# Tuning an antibody Fv against an archaeal RNA-binding protein

The target was an RNA-binding protein from Candidatus Woesearchaeota, or possibly one domain of it. The site covered several strands, neighbouring loops and the C-terminal tail. Nothing was measured in a lab: the structures were predicted, and each effect was judged by a computed score for the interface.

Target sequence: MQSIQTHPFQEFLGEIVKAPYRDGKQLKVARGRLEAVDSGFVKVVGNLGTLVINAKNIEKMSKVRR

Starting design: VH: QVQLVQSGAEVKKPGASVKVSCKAFGYTFTNYGMHWVRQAPGQGLEWVGWINLNSGDTNYAQKFQGRVTMTRDTSISTAYMELSRLRSDDTAVYYCARDVQDKGKVDIWGQGTMVTVSS VL: DIQMTQSPSSVSASVGDRVTIACRASESIDYDLNWYQQRPGKAPQLLIYAAQNLESGVPSRFSGSGSGTDFTLTINSLQPEDFATYYCQQLDSDPVTFGGGTKLEIK

Folding the sequences together gives this model.
């Protein structure tokens, strides 16, 4: 089987998402439009700025209305 | 300083409408959402709905669908909630509350607007 | 809709006590749980967001814990100004829902 960098979060590209993630000791929740899934990172663009998160620190991702 | 200032108390008869305003100070209004939450006397908190202050998109709790309209005027940093066909069980304090969507929190609340519906 | 069940509905405690308040969601909300304090006649004030993050300006005697369906607010070394009603709130999905509240009375 060919090794393809198909990240499961790619199905959410362009969607407004909610993603719990660990930032060191703290647990946080990212919300915004998923604009990129690249090289083990995700880019979430919110109203207050852009957040780039190591995908390994994301516990899950869900599509949300807002 | 950051704050939300709401319009004054209203007394209405059943069947009327009320429009509550919520003016924001000290921050960039369109970078946030706005929740509306009510509290009947002696009771808990009940979500009415939410508005995106940039796009104007809304989402309402089902029990208010068809009776509530949330709007905003970005030129004066003011959000509005209008509730129509009022009935006595709409008597409550109505709050606006700033949605910090990026952080998953609702941090700043207006002082509340008492709406009393009575014959 | 996600139901939030808060317990106890009231608690009486002394200054200096440690108080815990529980909140249970009818289905997983991951960490998307906020805690509020509401003093009589006042608007709610945010204490804790995302289950465990202390809001800026909130005293460190307040802490939150839990994930999924079971959450706890803890007040260490209760102070007279902590006399209030406390609400949990899920922000996972619409409609946004609140717990029924816990009234904290100081003896």
């Amino acid at each position: 089987m060919q090794s393809i960098q198909t990240h499961p979060f790619q199905e959410f590209l362009g969607e407004i998402v909610k993603a719990p993630y660990r930032d060191g000791k703290q647990l946080k929740v990212a919300r915004g439009r998923l604009e990129a899934v690249d090289s083990g990172f995700v880019k979430v663009v919110g109203n207050l700025g852009t957040l780039v998160i190591n995908a390994k620190n994301i516990e899950k991702m869900s599509k949300v209305r807002r | 300083q950051v704050q939300l200032v709401q319009s004054g108390a209203e007394v209405k008869k059943p069947g009327a409408s009320v429009k509550v305003s919520c003016k924001a100070f000290g921050y960039t209004f369109t970078n946030y959402g706005m929740h509306w939450v009510r509290q009947a006397p002696g009771q808990g908190l009940e979500w009415v709905g939410w508005i995106n202050l940039n796009s104007g998109d809304t989402n309402y709790a089902q029990k208010f669908q068809g009776r509530v309209t949330m709007t905003r005027d970005t030129s004066i940093s003011t959000a509005y909630m209008e509730l129509s066909r009022l009935r006595s069980d709409d008597t409550a304090v109505y709050y606006c509350a700033r949605d910090v969507q990026d952080k998953g929190k609702v941090d700043i609340w207006g002082q509340g607007t008492m709406v009393t519906v009575s014959s | 809709d996600i139901q939030m069940t808060q317990s106890p509905s009231s608690v009486s405690a002394s200054v200096g006590d440690r108080v815990t308040i529980a909140c249970r969601a009818s289905e997983s909300i991951d960490y998307d749980l906020n805690w509020y304090q509401q003093r009589p006649g006042k608007a709610p004030q945010l204490l804790i967001y995302a289950a465990q993050n202390l809001e800026s300006g909130v005293p460190s005697r307040f802490s939150g814990s839990g994930s999924g369906t079971d959450f706890t607010l803890t007040i260490n070394s209760l102070q007279p100004e902590d006399f209030a009603t406390y609400y949990c709130q899920q922000l996972d999905s619409d409609p946004v829902t609140f717990g029924g509240g816990t009234k904290l009375e100081i003896k």

HC and LC mark the binder's heavy and light chains, and residues without either label belong to the target. Numbering runs sequentially along each chain.

At the start, HC Asp102 lay against the Gly46 to Leu48 turn, LC Tyr31 rested on Pro20 and Leu27, and several binder aspartates paired with Lys18, Arg31, Lys60 and Arg66. Each step was built on and compared with the working design, meaning the best so far.

## 1. HC 102 and LC 32

With threonine in place of HC Asp102 and asparagine in place of LC Asp32, predicted affinity fell sharply. HC Asp102 had hydrogen-bonded to the backbone of Asn47 and Leu48, while LC Asp32 had formed salt bridges with Lys18 and Arg31. The variant could not be placed reliably, and losing either carboxylate might have been responsible.

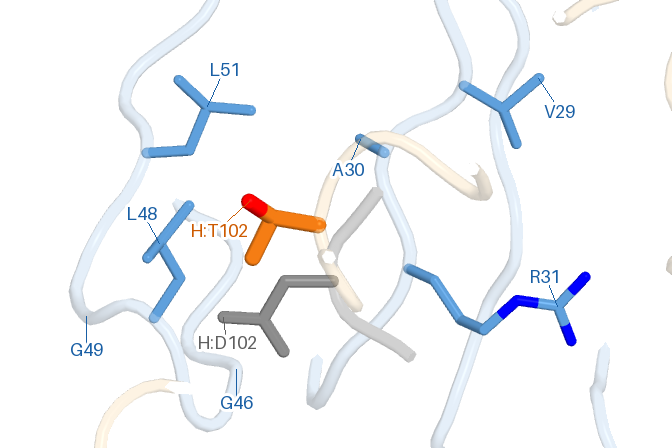
Threonine in place of HC Asp102 near target Arg31, Gly46 and Leu48, with the old side chain gray, the new one orange and the target blue. The close-ups each come from a single predicted structure, whose polar contacts are dashed; the text follows the consensus of the predictions, so the two can differ.

## 2. HC 103 and LC 53

Tyrosine in place of HC Lys103 and valine in place of LC Asn53 scored far above the start and became the working design. The lysine had no stable partner, whereas the tyrosine lay against Leu48. LC 53 only grazed Gln26 and Leu27 either way, and LC Asp92 gained a salt bridge to Arg65. Covering a leucine while shedding positive charge near a basic target plausibly helped, though neither change was tested alone.

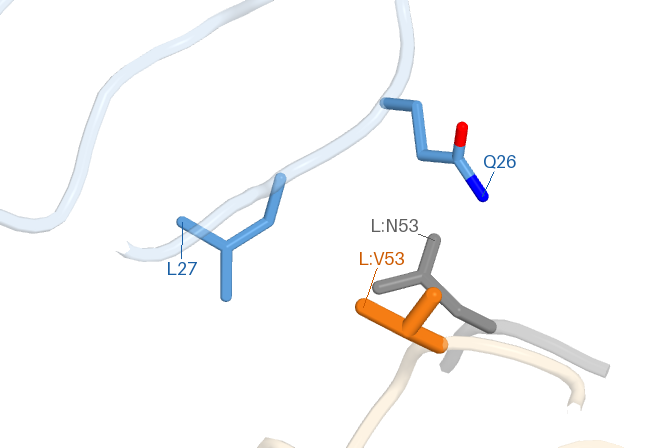
Valine in place of LC Asn53, beside target Gln26 and Leu27.

## 3. HC 34 and LC 94

Isoleucine in place of HC Met34, with glutamate in place of LC Asp94, was inferior by the score. Neither residue at HC 34 made steady contact. The glutamate still touched Arg66 but lost the aspartate's salt bridge, suggesting that side-chain length mattered as well as charge.

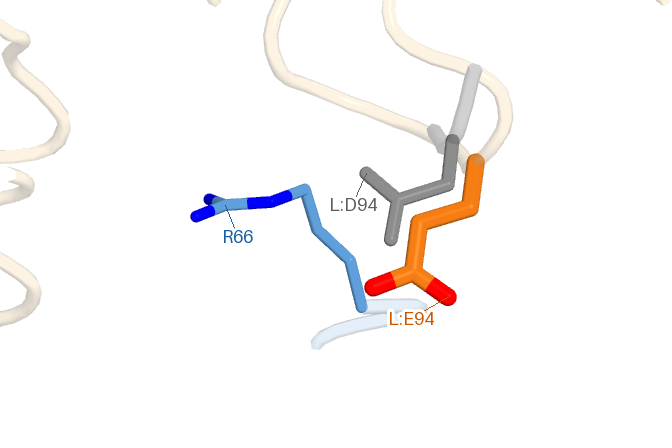
Glutamate in place of LC Asp94, beside target Arg66.

## 4. HC 35 and LC 96

This step put tryptophan in place of both HC His35 and LC Val96, and predicted affinity decreased greatly. Both original residues had only brushed Arg66. No dependable complex emerged, perhaps because two bulky rings crowded the space that arginine occupied.

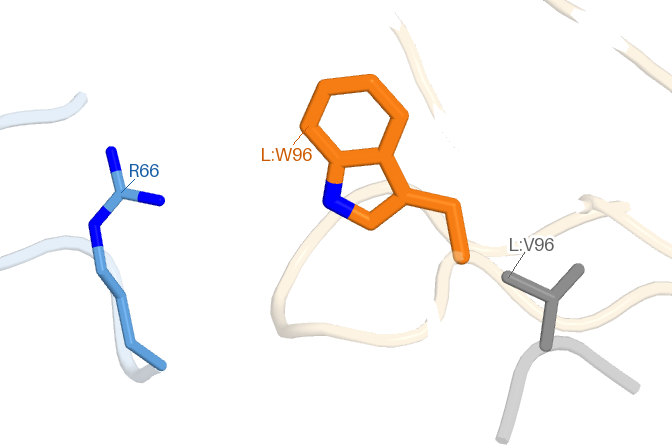
Tryptophan in place of LC Val96, near target Arg66.

## 5. LC 92 and LC 94

Glutamate in place of LC Asp92 and arginine in place of LC Asp94 scored far below the working design. The glutamate kept the salt bridge to Lys18 but lost the one to Arg65. The arginine set a positive charge beside Arg66, probably turning an attraction into a repulsion.

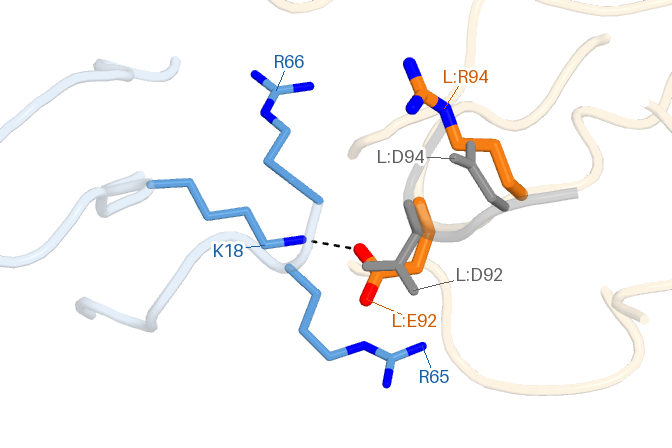
Glutamate in place of LC Asp92 and arginine in place of LC Asp94, with target Lys18, Arg65 and Arg66.

## 6. LC 30 and LC 31

With lysine in place of LC Asp30 and arginine in place of LC Tyr31, predicted affinity fell steeply. The aspartate had paired with Lys18 and Lys60, and the tyrosine had covered Pro20 and Leu27 while hydrogen-bonding to Glu59. The new binding mode was uncertain, but positive side chains would be expected to repel those lysines.

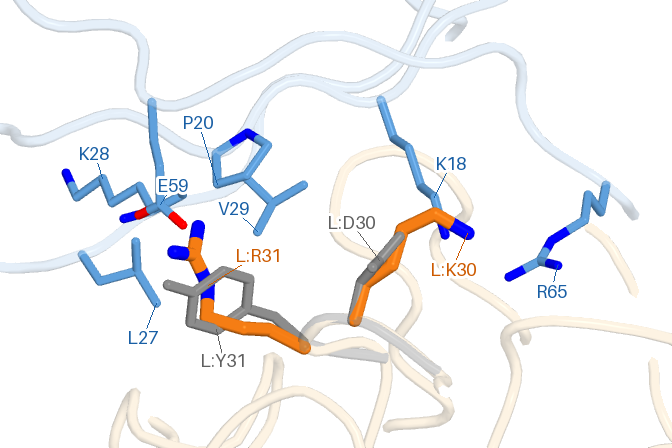
Lysine in place of LC Asp30 and arginine in place of LC Tyr31, overlaid on the earlier pose near target Lys18, Pro20 and Glu59.

## 7. HC 101 and LC 91

Tyrosine in place of HC Gln101 and aspartate in place of LC Leu91 increased predicted affinity, and both entered the working design. The tyrosine traded a hydrogen bond to Asn47 for one to the Arg66 backbone and lay against Arg31 and Arg66. Where the leucine had hardly reached Arg66, the aspartate formed salt bridges with both arginines. Aromatic rings and carboxylates each suit arginine's flat, charged end, so either could have contributed.

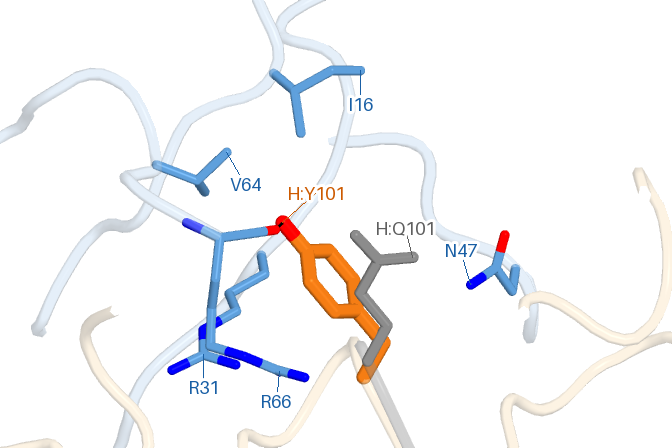
Tyrosine in place of HC Gln101, with target Arg31, Asn47 and Arg66.

## 8. HC 102 and LC 93

Arginine in place of HC Asp102, plus glutamate in place of LC Ser93, was far inferior by the score. The aspartate had held the Asn47 and Leu48 backbone, and the serine had hydrogen-bonded to Arg65. No trustworthy pose resulted. A long cation seemed a poor match for a turn that had accommodated a short acid beside Arg31.

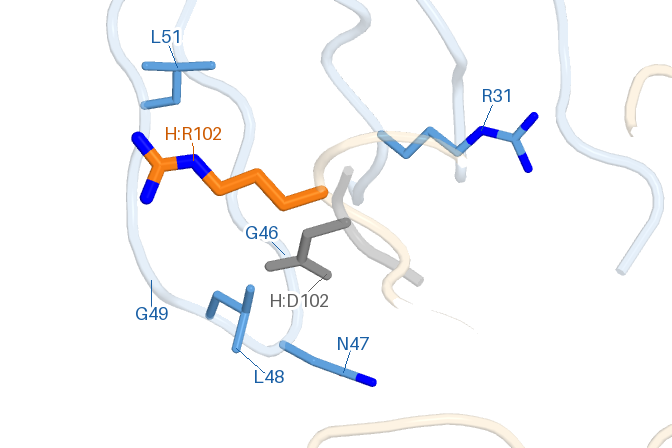
Arginine in place of HC Asp102, near target Arg31, Asn47 and Leu48.

## 9. HC 31 and LC 91

Aspartate in place of HC Asn31 and methionine in place of LC Asp91 left predicted affinity about level and were not kept. HC 31 still touched Leu48. The methionine gave up the salt bridges to Arg31 and Arg66, while HC Tyr101 gained contact with Ile16. The contacts did not explain why those losses cost so little.

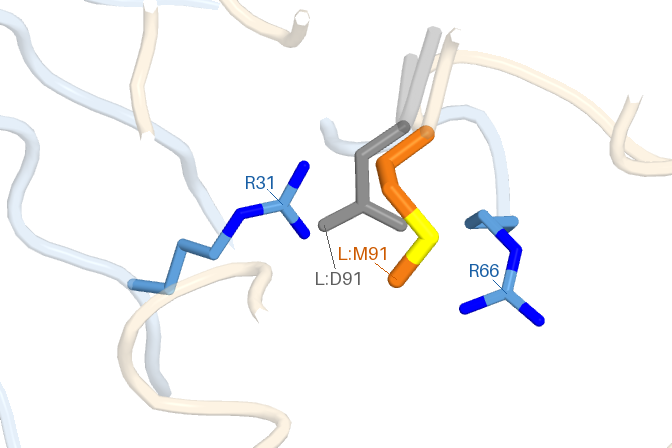
Methionine in place of LC Asp91, with target Arg31 and Arg66.

## 10. HC 32 and HC 102

Lysine in place of HC Tyr32 and phenylalanine in place of HC Asp102 brought a large decrease in predicted affinity. Both original residues had touched Leu48, and the variant found no convincing position. Phenylalanine cannot make side-chain hydrogen bonds to the turn, and lysine was probably a poorer neighbour for the leucine.

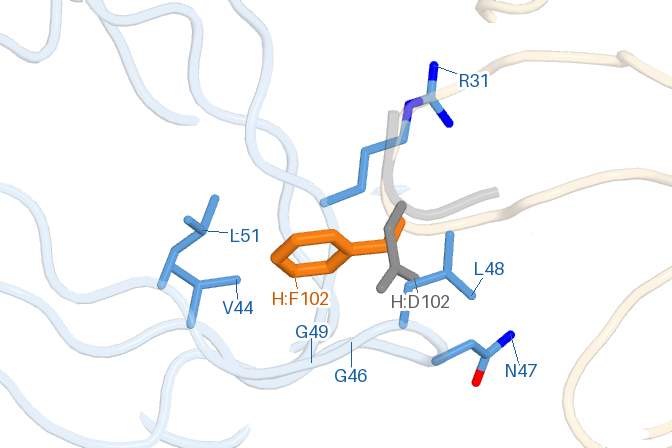
Phenylalanine in place of HC Asp102, near target Gly46, Asn47 and Leu48.

## 11. HC 104 and LC 30

Alanine in place of HC Gly104 and glycine in place of LC Asp30 scored far below the working design. The alanine added contact with Lys18 and Val29, but LC 30 lost its salt bridges to Lys18 and Lys60, and HC Tyr103 came off Leu48. The new contacts apparently could not make up the difference.

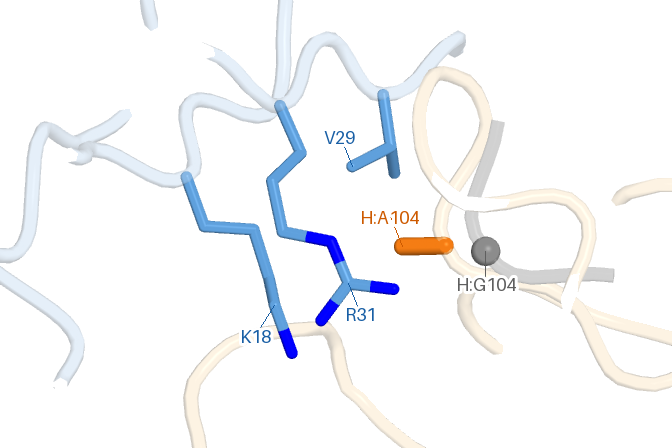
Alanine in place of HC Gly104, with target Lys18, Val29 and Arg31.

## 12. HC 32 and HC 104

With methionine in place of HC Tyr32 and tyrosine in place of HC Gly104, predicted affinity fell a long way. The methionine lost hold of Leu48. The new tyrosine reached Lys18, Val29 and Arg31, but the salt bridges from LC Asp30 to Lys18 and LC Asp32 to Arg31 disappeared, possibly displaced by its ring.

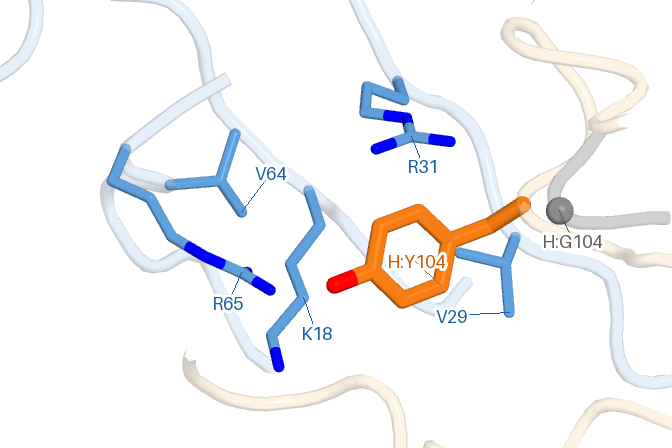
Tyrosine in place of HC Gly104, near target Lys18, Val29 and Arg31.

## 13. LC 30 and LC 31

Glycine in place of LC Asp30 and phenylalanine in place of LC Tyr31 proved greatly inferior by the score. The glycine left Lys18 and Lys60 without that acidic partner. The phenylalanine stayed on Pro20 and touched both lysines, but lacked the hydroxyl for bonding to Glu59. Packing alone seemed a poor substitute for these polar contacts.

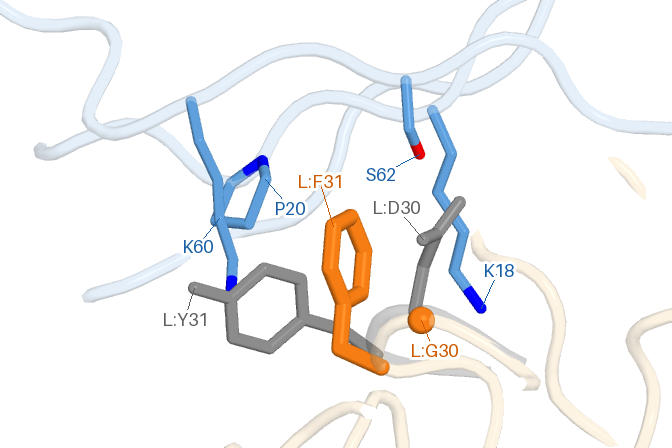
Glycine in place of LC Asp30 and phenylalanine in place of LC Tyr31, with the old binder overlaid on the new pose near target Lys18, Pro20 and Lys60.

## 14. HC 50 and HC 104

Glutamate in place of HC Trp50 and isoleucine in place of HC Gly104 scored about even with the working design, which stayed. The glutamate gained a salt bridge to Arg66 and the isoleucine met Val29 and Arg31, while HC Tyr101 lost its grip on both arginines. Gains and losses may have cancelled, and HC 104 evidently had room for a side chain in this setting.

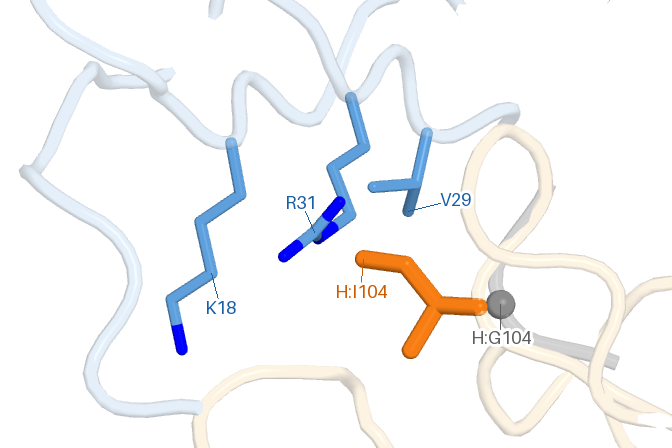
Isoleucine in place of HC Gly104, with target Lys18, Val29 and Arg31.

## 15. LC 53 and LC 93

With serine in place of LC Val53 and glutamate in place of LC Ser93, predicted affinity was essentially unchanged, and neither was adopted. LC 53 exchanged contact with Gln26 and Lys28 for a hydrogen bond to the Leu27 backbone. At LC 93, a salt bridge to Arg65 replaced a hydrogen bond. Tolerance of this glutamate pointed to HC Arg102 as the likelier problem in step 8.

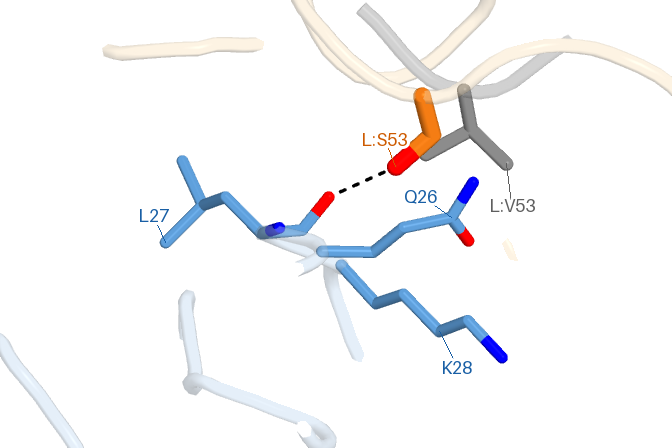
Serine in place of LC Val53, beside target Gln26, Leu27 and Lys28.

## 16. HC 103 and LC 29

Proline in place of HC Tyr103 and valine in place of LC Ile29 sharply decreased predicted affinity. The tyrosine had covered Leu48, whereas the isoleucine had scarcely touched Lys18. The complex could not be modelled with confidence. Proline removed the aromatic ring and may also have distorted the loop carrying HC Asp102.

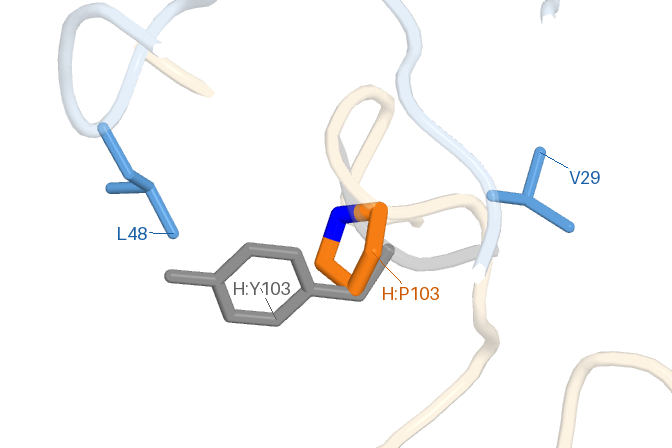
Proline in place of HC Tyr103, near target Val29 and Leu48.

## 17. HC 35 and LC 30

Serine in place of HC His35 and isoleucine in place of LC Asp30 scored far below the working design. HC 35 remained at the fringe of Arg66. The isoleucine rested against Pro20 and Lys60 but could not form salt bridges, making the missing charge the likelier cause.

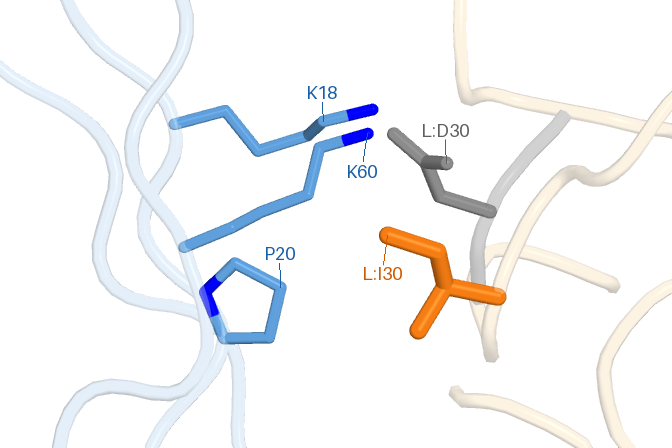
Isoleucine in place of LC Asp30, with target Lys18, Pro20 and Lys60.

## 18. HC 102 and LC 92

With leucine in place of HC Asp102 and tryptophan in place of LC Asp92, predicted affinity fell heavily. No reliable pose was found. Leucine is close to aspartate in shape but cannot reproduce its hydrogen bonds to the turn, and tryptophan offered no charge to pair with Lys18 and Arg65.

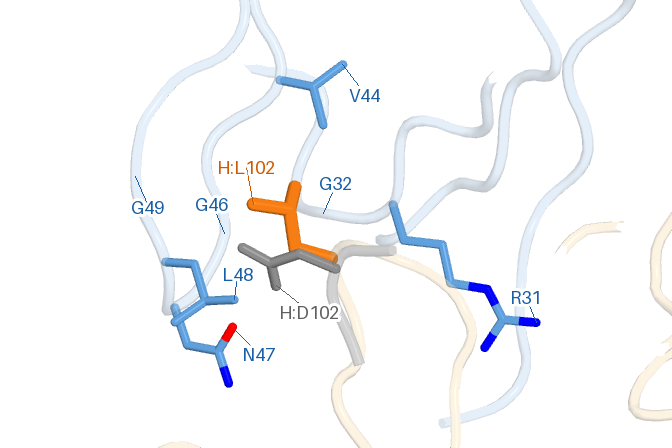
Leucine in place of HC Asp102, near target Arg31, Asn47 and Leu48.

## The final design and what this target wants

The best design came from step 7 and scored far above the start. It carried HC Tyr103 and LC Val53 from step 2, together with HC Tyr101 and LC Asp91.

Final design: VH: QVQLVQSGAEVKKPGASVKVSCKAFGYTFTNYGMHWVRQAPGQGLEWVGWINLNSGDTNYAQKFQGRVTMTRDTSISTAYMELSRLRSDDTAVYYCARDVYDYGKVDIWGQGTMVTVSS VL: DIQMTQSPSSVSASVGDRVTIACRASESIDYDLNWYQQRPGKAPQLLIYAAQVLESGVPSRFSGSGSGTDFTLTINSLQPEDFATYYCQQDDSDPVTFGGGTKLEIK

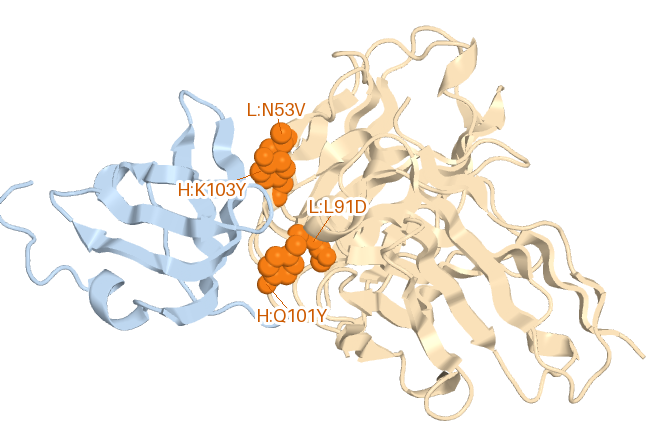
The final complex, with the target pale blue, the binder pale orange and side chains that differ from the start as orange spheres.

The predictions favored an acidic binder surface facing the target's lysines and arginines. LC Asp30 paired with Lys18 and Lys60, LC Asp32 with Lys18 and Arg31, LC Asp92 with Lys18 and Arg65, and LC Asp94 and HC Asp99 with Arg66. HC Asp102 held the backbone of Asn47 and Leu48. Every variant lacking HC Asp102 or LC Asp30 scored far lower, although changes always came in pairs, so individual roles remained inferences.

Around those acids, the predictions favored tyrosines: HC Tyr32 and HC Tyr103 on Leu48, HC Tyr101 against Arg31 and Arg66, and LC Tyr31 on Pro20 and Leu27 with a hydrogen bond to Glu59. HC 31, 50 and 104 and LC 53, 91 and 93 each accepted an alternative in at least one pairing.

The predictions argued against adding positive charge, trading the key aspartates for neutral residues, and lengthening LC Asp92 or LC Asp94 to glutamate. They also disfavored paired tryptophans at HC 35 and LC 96, and probably proline at HC 103. Extra packing did not raise predicted affinity when it came at the expense of established salt bridges.